Scientist: The target is the S-Ena type endospore appendage from Bacillus infantis.

Its sequence is: MASCCGCCPDDNNIMRGDIVTDEFCGNFVIPCKRTSENPESVLLWEAVEVFDGEQTGGTVSIYYENGCSDAIQMIPVAIRNGVPTNLPAISIAPGNTRSFTTINLVALRVLCTSANPQGNCRGKYCINYHYDVLAI

The starting minibinder is: MRRRRIARFGPPPLDDDGRLRLTLSRVASARVRGEPVPVPPDAEEATIEIDVDEEDEEVVVEFEER

The predicted pose of the binder on its target:
């Protein structure tokens, strides 16, 4: 126990009533791309005007309904060392939902590839975006 | 005191009816593609439904927090 007698809460307990959440949900339909061409991921959502020093975070989820790919790649994007950085991709097989939570979340990207790229990949996604409103 | 937030979507995240649906907390005002949209007063949560052109490559939503 540090010298803070009887009142050493964890870092986030003090401000528990001040978190604001926005929810963005919808369908996605994105084109299938050929795996061998190493195509770029598709941007689904991004937060613009994220302020320096603002504590942000969020949970992204993707449900892959069907498409040409055996597994789509969910790519969360977060600020690392002051730079938007693609985080490691999370594979999602058809019929499955994957979720990911991180601080400094700024975007969500998705990649749908196949050796036989026909049609689209489709599914649903949600973003629950949280930010600290202590300055309100 | 009011905070302006901007969300940018690539392909619009359309619901099953082909409409853009967003759920925003504590929103004083909102704009979609620069056009003001009605926001229910006093609601803790506001749902905004907008018809968008399915050919749009991006949709920008701006809102101010209450």
């Amino acid at each position: 126990m540090a010298s803070c007698c009887g009142c050493c809460p964890d870092d986030n307990n003090i401000m528990r009533g001040d978190i604001v959440t926005d929810e963005f949900c919808g369908n996605f339909v994105i084109p299938c791309k050929r795996t061998s061409e190493n195509p770029e991921s598709v941007l689904l959502w991004e937060a613009v005007e994220v302020f320096d020093g603002e504590q942000t975070g969020g949970t992204v989820s993707i449900y892959y309904e069907n498409g040409c790919s055996d597994a789509i790649q969910m790519i969360p994007v977060a600020i690392r060392n002051g730079v938007p950085t693609n985080l490691p991709a999370i594979s999602i097989a058809p019929g499955n939902t994957r979720s990911f939570t991180t601080i400094n979340l700024v975007a969500l990207r998705v990649l749908c590839t196949s050796a036989n790229p026909q049609g689209n990949c489709r599914g649903k996604y949600c973003i629950n975006y949280h930010y600290d409103v202590l300055a309100i | 005191m009011r905070r302006r937030r901007i969300a940018r979507f690539g392909p619009p995240p359309l619901d099953d009816d082909g409409r853009l649906r967003l759920t925003l907390s504590r929103v004083a005002s909102a704009r979609v593609r620069g056009e003001p949209v009605p926001v229910p007063p006093d609601a803790e949560e506001a749902t905004i439904e907008i018809d968008v052109d399915e050919e749009d490559e991006e949709v920008v939503v701006e809102f101010e927090e209450r």

Every structure here, and every gain, loss or unchanged result, is computed rather than measured.

What does L22E do? Binder L22 rests against target F24.

Colleague: Predicted binding is much weaker, and no reliable pose emerges. Burying a charge against an aromatic ring is probably costly.

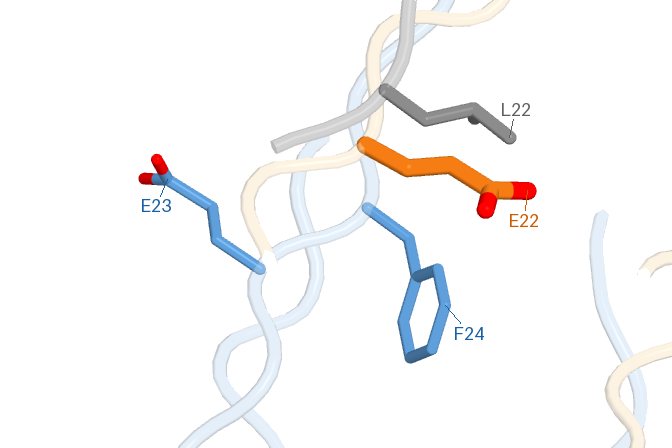
L22E near target E23 and F24, with the old side chain gray, the new one orange and target residues blue. Throughout, dashed lines are the polar contacts of just the one model drawn; some don't hold up in repeat predictions, and the text doesn't count them.

Scientist: And R4E/R8D/P11G/F63L? R4 and R8 form salt bridges with target E49 and E46, P11 grazes target V42 to L44, and F63 meets target D22.

Colleague: That is a large predicted loss, with the pose unresolved. Both charge reversals face target glutamates, suggesting repulsion, though no mutation is isolated.

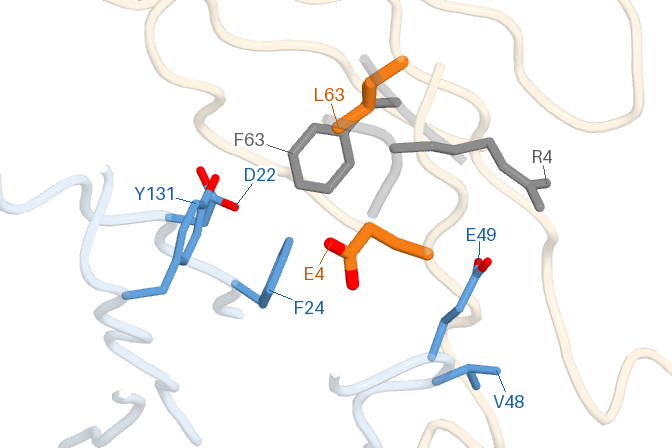
R4E/F63L on the parent's pose, near target D22, F24 and E49.

Scientist: Binder F9 lies against target F24 and W45. How does F9V fare?

Colleague: It is predicted to bind worse. Valine only brushes target L44 and Y125, and seems too short to reach the aromatic pair.

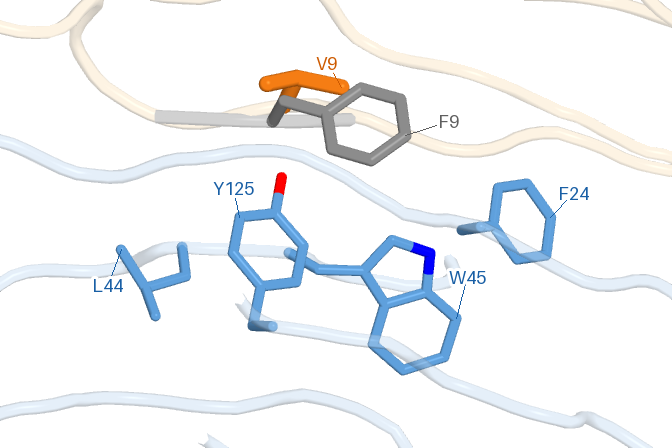
F9V with target F24, L44, W45 and Y125.

Scientist: What about F9Y, facing those same rings?

Colleague: This candidate is inferior by the score and cannot be placed reliably. Tyrosine keeps the ring but adds a hydroxyl, so the site may need both bulk and a nonpolar tip.

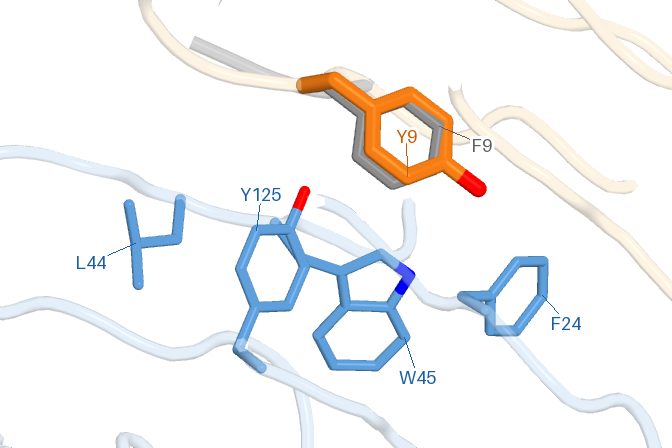
F9Y with target F24, L44, W45 and Y125.

Scientist: Take R3T/A7G/L24E/F63V. R3 contacts target F51 and E54, A7 and L24 touch target F24, and L24 and F63 touch target D22.

Colleague: It is predicted to impair binding greatly. No dependable pose shows why, but the mutations remove nonpolar bulk around target F24 and put an acid near target D22.

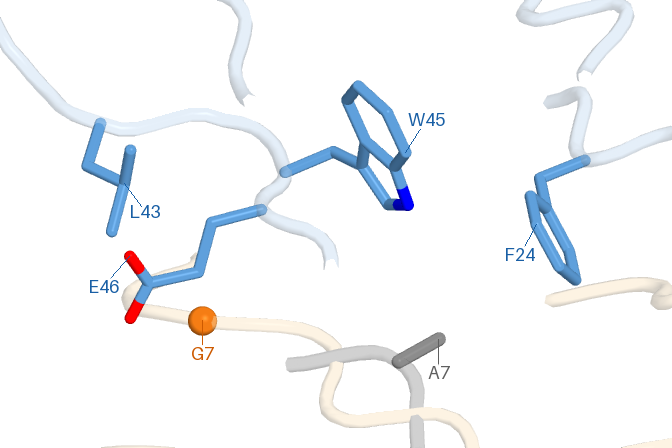
A7G on the parent's pose, near target F24, W45 and E46.

Scientist: And R5Y, where the arginine leans on target Y131?

Colleague: Predicted binding is far weaker, and the binder's placement is uncertain. A rigid, neutral ring may suit this acidic neighbourhood less than a long, flexible cation.

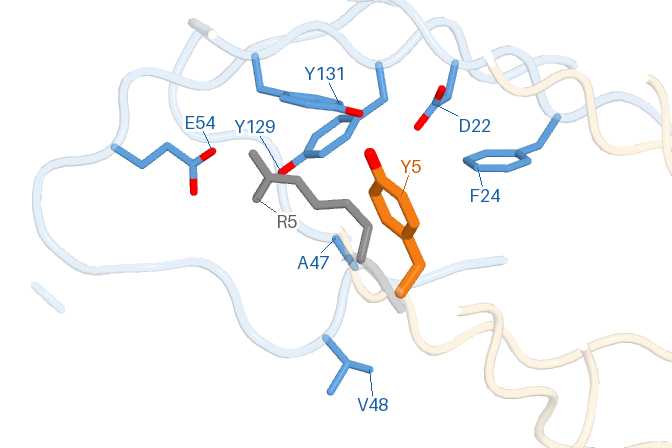
R5Y on the parent's pose, near target D22, E54 and Y131.

Scientist: P13, in a binder loop, sits against target G26 and Y125. What happens with P13E?

Colleague: It brings a large predicted gain and becomes the parent. E13 only skims target V29. Binder R21 gains a backbone hydrogen bond to target C25, while L14 loses one to target N27, R4 loses its salt bridge and A7 eases off target F24. Removing proline may let the loop and second strand settle differently. The new bond alone is not an explanation, since it also appears with F9V.

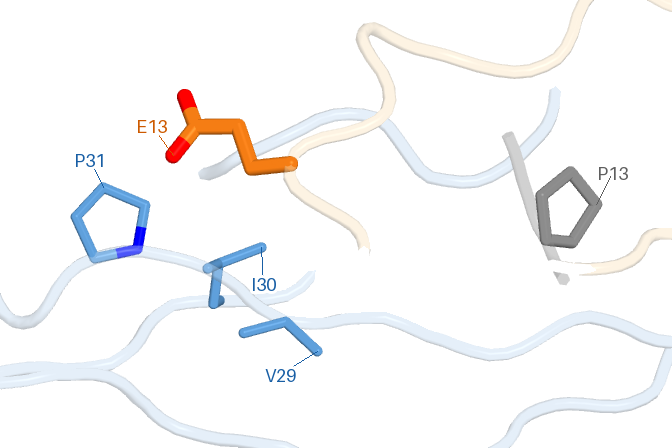
P13E, with the old binder laid onto the new pose, near target V29, I30 and P31.

Scientist: On that parent, consider R8W/G10A/L22W/F63E. R8 pairs with target E46, G10 bonds to the backbone of target L44, and L22 and F63 both meet target F24.

Colleague: The candidate is predicted to bind much worse, with no trustworthy pose. Losing the salt bridge, crowding target F24 or placing a charge beside it could each contribute.

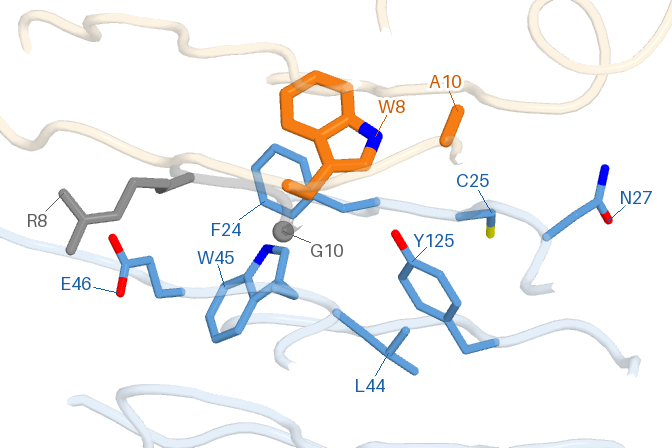
R8W/G10A near target L44, W45 and E46.

Scientist: What of T23D? Binder T23 shares a backbone hydrogen bond with target E23.

Colleague: The predicted loss is large and the pose unsettled. Aspartate is a poor strand former, and it may also repel that glutamate.

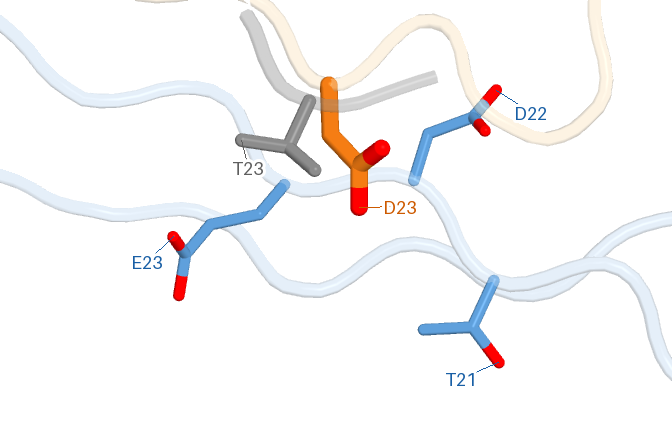
T23D on the parent's pose, beside target T21, D22 and E23.

Scientist: And A7N/G18K/R19K/F63Y? A7 brushes target W45 and E46, G18 and R19 graze target N27, and F63 rests on target F24.

Colleague: Predicted binding is weaker, despite hydrogen bonds from N7 to target W45 and from Y63 to target D22. K19 stays peripheral, while K18 meets target N27 but approaches target K124. That repulsion, or the cost of burying polar groups, might outweigh the added bonds.

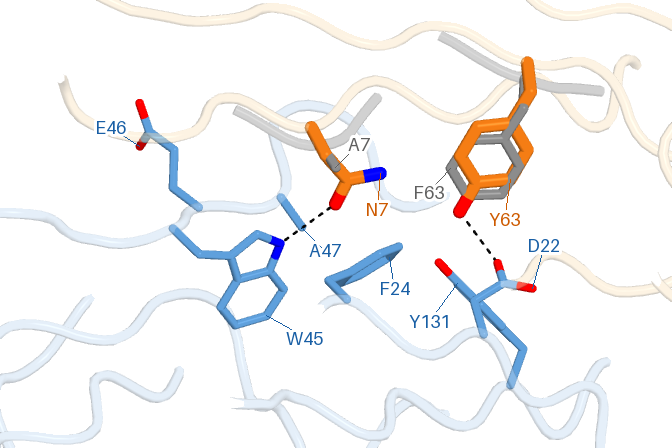
A7N/F63Y near target D22, F24 and W45.

Scientist: How about R3Q/R5N/R8M/D17N? In this parent R3 and R5 both pair with target E54, R8 pairs with target E46, and D17 lightly touches target N27.

Colleague: It is far inferior by the score and lacks a reliable pose. Stripping three positive charges from a strand facing acids is a plausible cause.

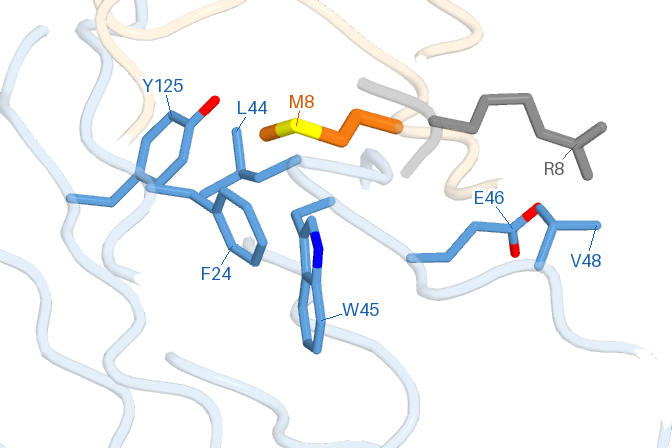
R8M on the parent's pose, near target W45, E46 and V48.

Scientist: Consider M1S/L14F/R21E/T23V. M1 has no lasting contact, L14 skims target V29, and R21 and T23 bond to the backbones of target C25 and E23.

Colleague: This is predicted to improve binding, and all four mutations join P13E in the parent. Their own contacts are unchanged, but binder R19 gains a backbone hydrogen bond with target N27, extending the strand pairing. Valine's preference for strands may help, though the credit cannot be divided.

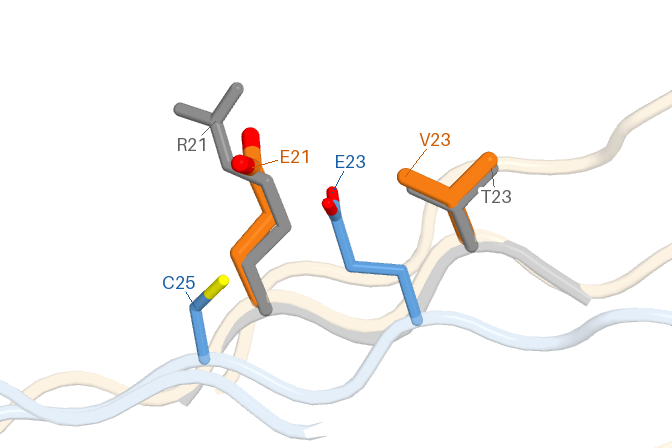
R21E/T23V beside target E23 and C25.

Scientist: And A7E/F14Q/D15N/F63W? A7 grazes target F24, W45 and E46, F14 brushes target V29, D15 forms a salt bridge with target R122, and F63 covers target D22 and F24.

Colleague: Predicted binding is much weaker. E7 lies against target F24 and hydrogen-bonds to target W45, Q14 meets target V29, and W63 stays on target F24. The salt bridge disappears, as do R19's bonds to target N27. Those losses, or an acid among aromatic rings, could be responsible.

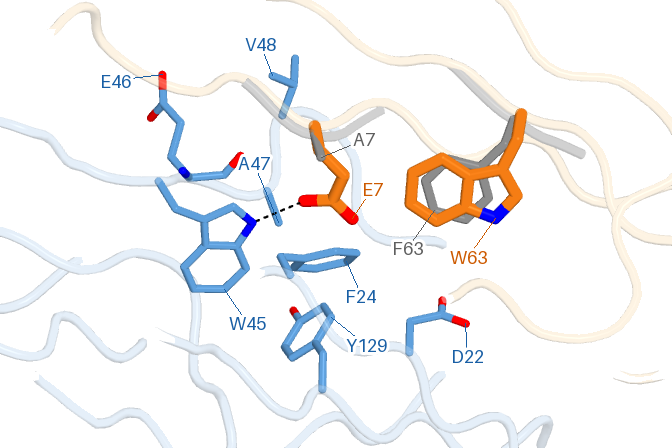
A7E/F63W near target D22, F24, W45 and A47.

Scientist: What about R5K/D15P/F63H/E65Q? R5 contacts target E54 and Y131, D15 pairs with target R122, F63 covers target D22 and F24, and E65 just reaches target V20.

Colleague: It gives a large predicted loss. K5 keeps arginine's partners, P15 lies along target N27 to V29, and H63 and Q65 hydrogen-bond to target Y131. These apparently fail to replace D15's salt bridge, F63's aromatic contact and R19's backbone pairing.

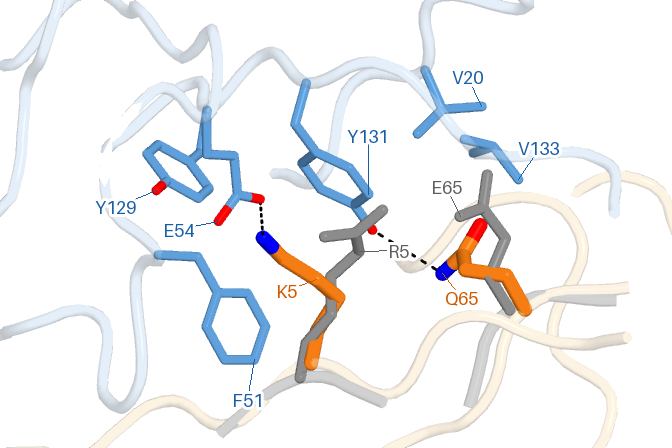
R5K/E65Q near target E54, Y131 and V133.

Scientist: Binder R3 forms a salt bridge with target E54. How does R3Y do?

Colleague: It is predicted to bind far worse. Tyrosine settles against target F51 and gives up the bridge, suggesting that charge matters more here than ring contact.

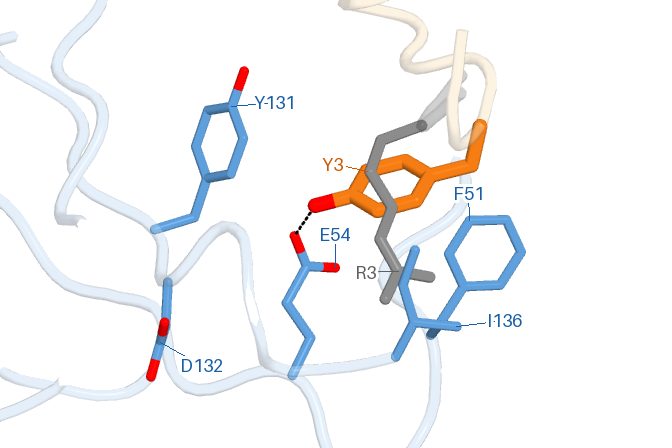
R3Y near target F51, E54 and Y131.

Scientist: And I6W? I6 bonds to the backbone of target V48 and nestles against target V48 and E49.

Colleague: That is predicted to impair binding sharply. W6 keeps the contacts with target V48 but leaves target E49, and binder R5 switches its salt bridge from target E54 to D22. The larger ring may shift how the first strand sits.

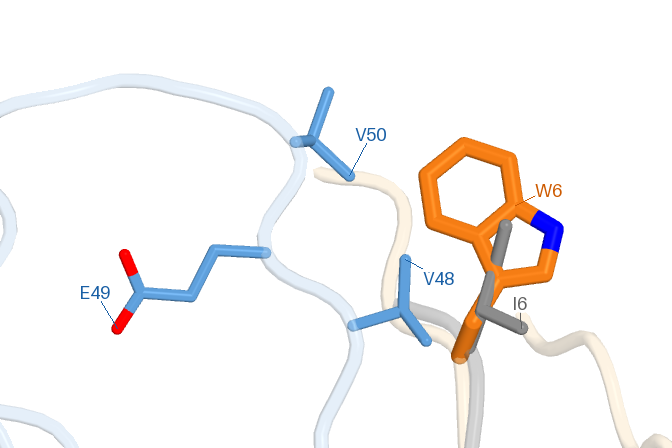
I6W beside target V48, E49 and V50.

Scientist: What does F63W do alone, where phenylalanine covers target D22 and F24?

Colleague: Predicted binding is essentially unchanged, so the parent stays. W63 keeps contact with target F24, which binder L24 now also touches. Either ring seems acceptable, so the loss with A7E/F14Q/D15N/F63W probably involves its other mutations.

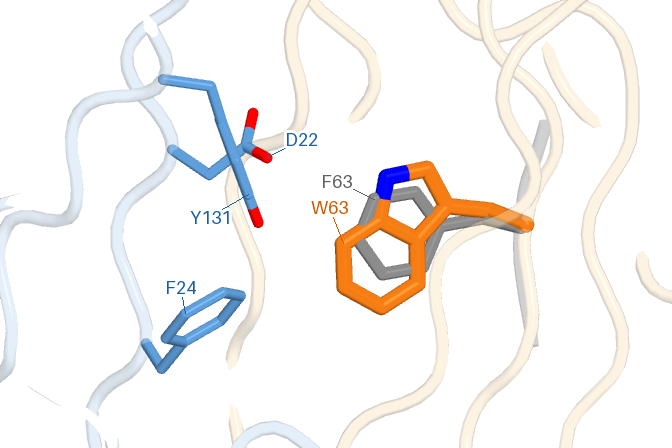
F63W near target D22, F24 and Y131.

Scientist: And R5N/R8K/R26K/E65D? R5 contacts target E54 and Y131, R8 contacts target E46 and V48, and R26 and E65 graze target V20.

Colleague: This candidate is greatly inferior by the score. N5 moves to target F51 and K8 keeps its backbone bond, but neither forms a salt bridge. K26 has no lasting contact, and D65 hydrogen-bonds to target Y131 while nearing target D22. Lost attraction and added repulsion are likely reasons.

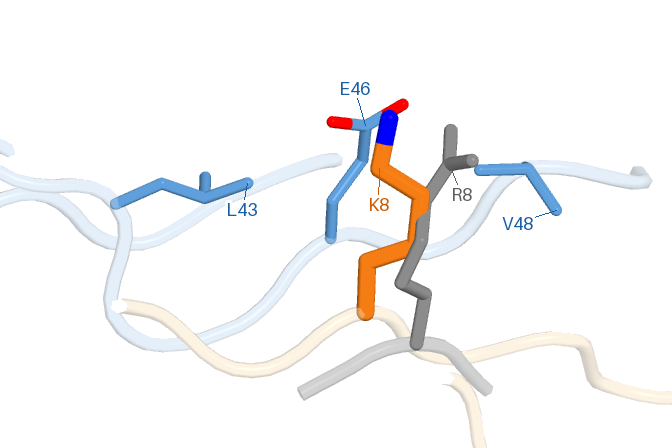
R8K near target L43, E46 and V48.

Scientist: Which design is best overall?

Colleague: The one carrying M1S/P13E/L14F/R21E/T23V, which has a confidently modelled interface and is predicted to bind far better than the start.

Its sequence is: SRRRRIARFGPPEFDDDGRLELVLSRVASARVRGEPVPVPPDAEEATIEIDVDEEDEEVVVEFEER

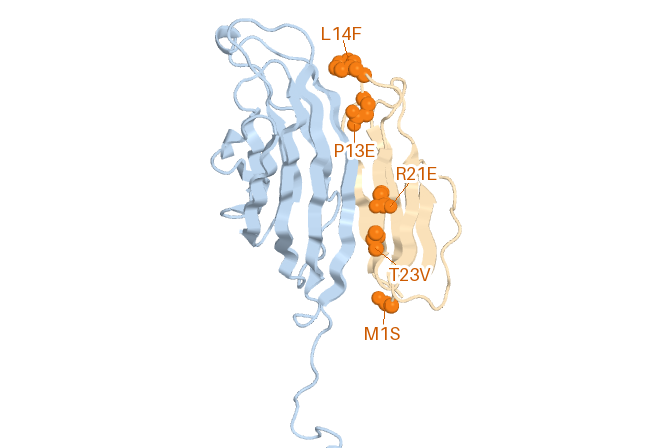
The final complex, with the target pale blue, the binder pale orange and side chains that differ from the start as orange spheres.

Scientist: So what does this target want from a binder?

Colleague: The predictions favor backbone pairing along two target strands: binder positions 6, 8 and 10 with target V48, E46 and L44, and positions 19, 21 and 23 with target N27, C25 and E23. Between them, target F24 calls for nonpolar partners: F9, which also meets target W45, L22, and phenylalanine or tryptophan at 63.

They also favor arginines at binder positions 3, 5 and 8 facing target E54 and E46, and glutamate over proline at 13. Binder D15 opposite target R122 and valine at 23 look useful, though the evidence comes only from combined mutations.

They disfavor an acid at binder position 22 or 23, tyrosine at 3, 5 or 9, valine at 9 and tryptophan at 6. Extra polar contacts appear to be a poor trade for backbone pairing, salt bridges or the nonpolar cover over target F24.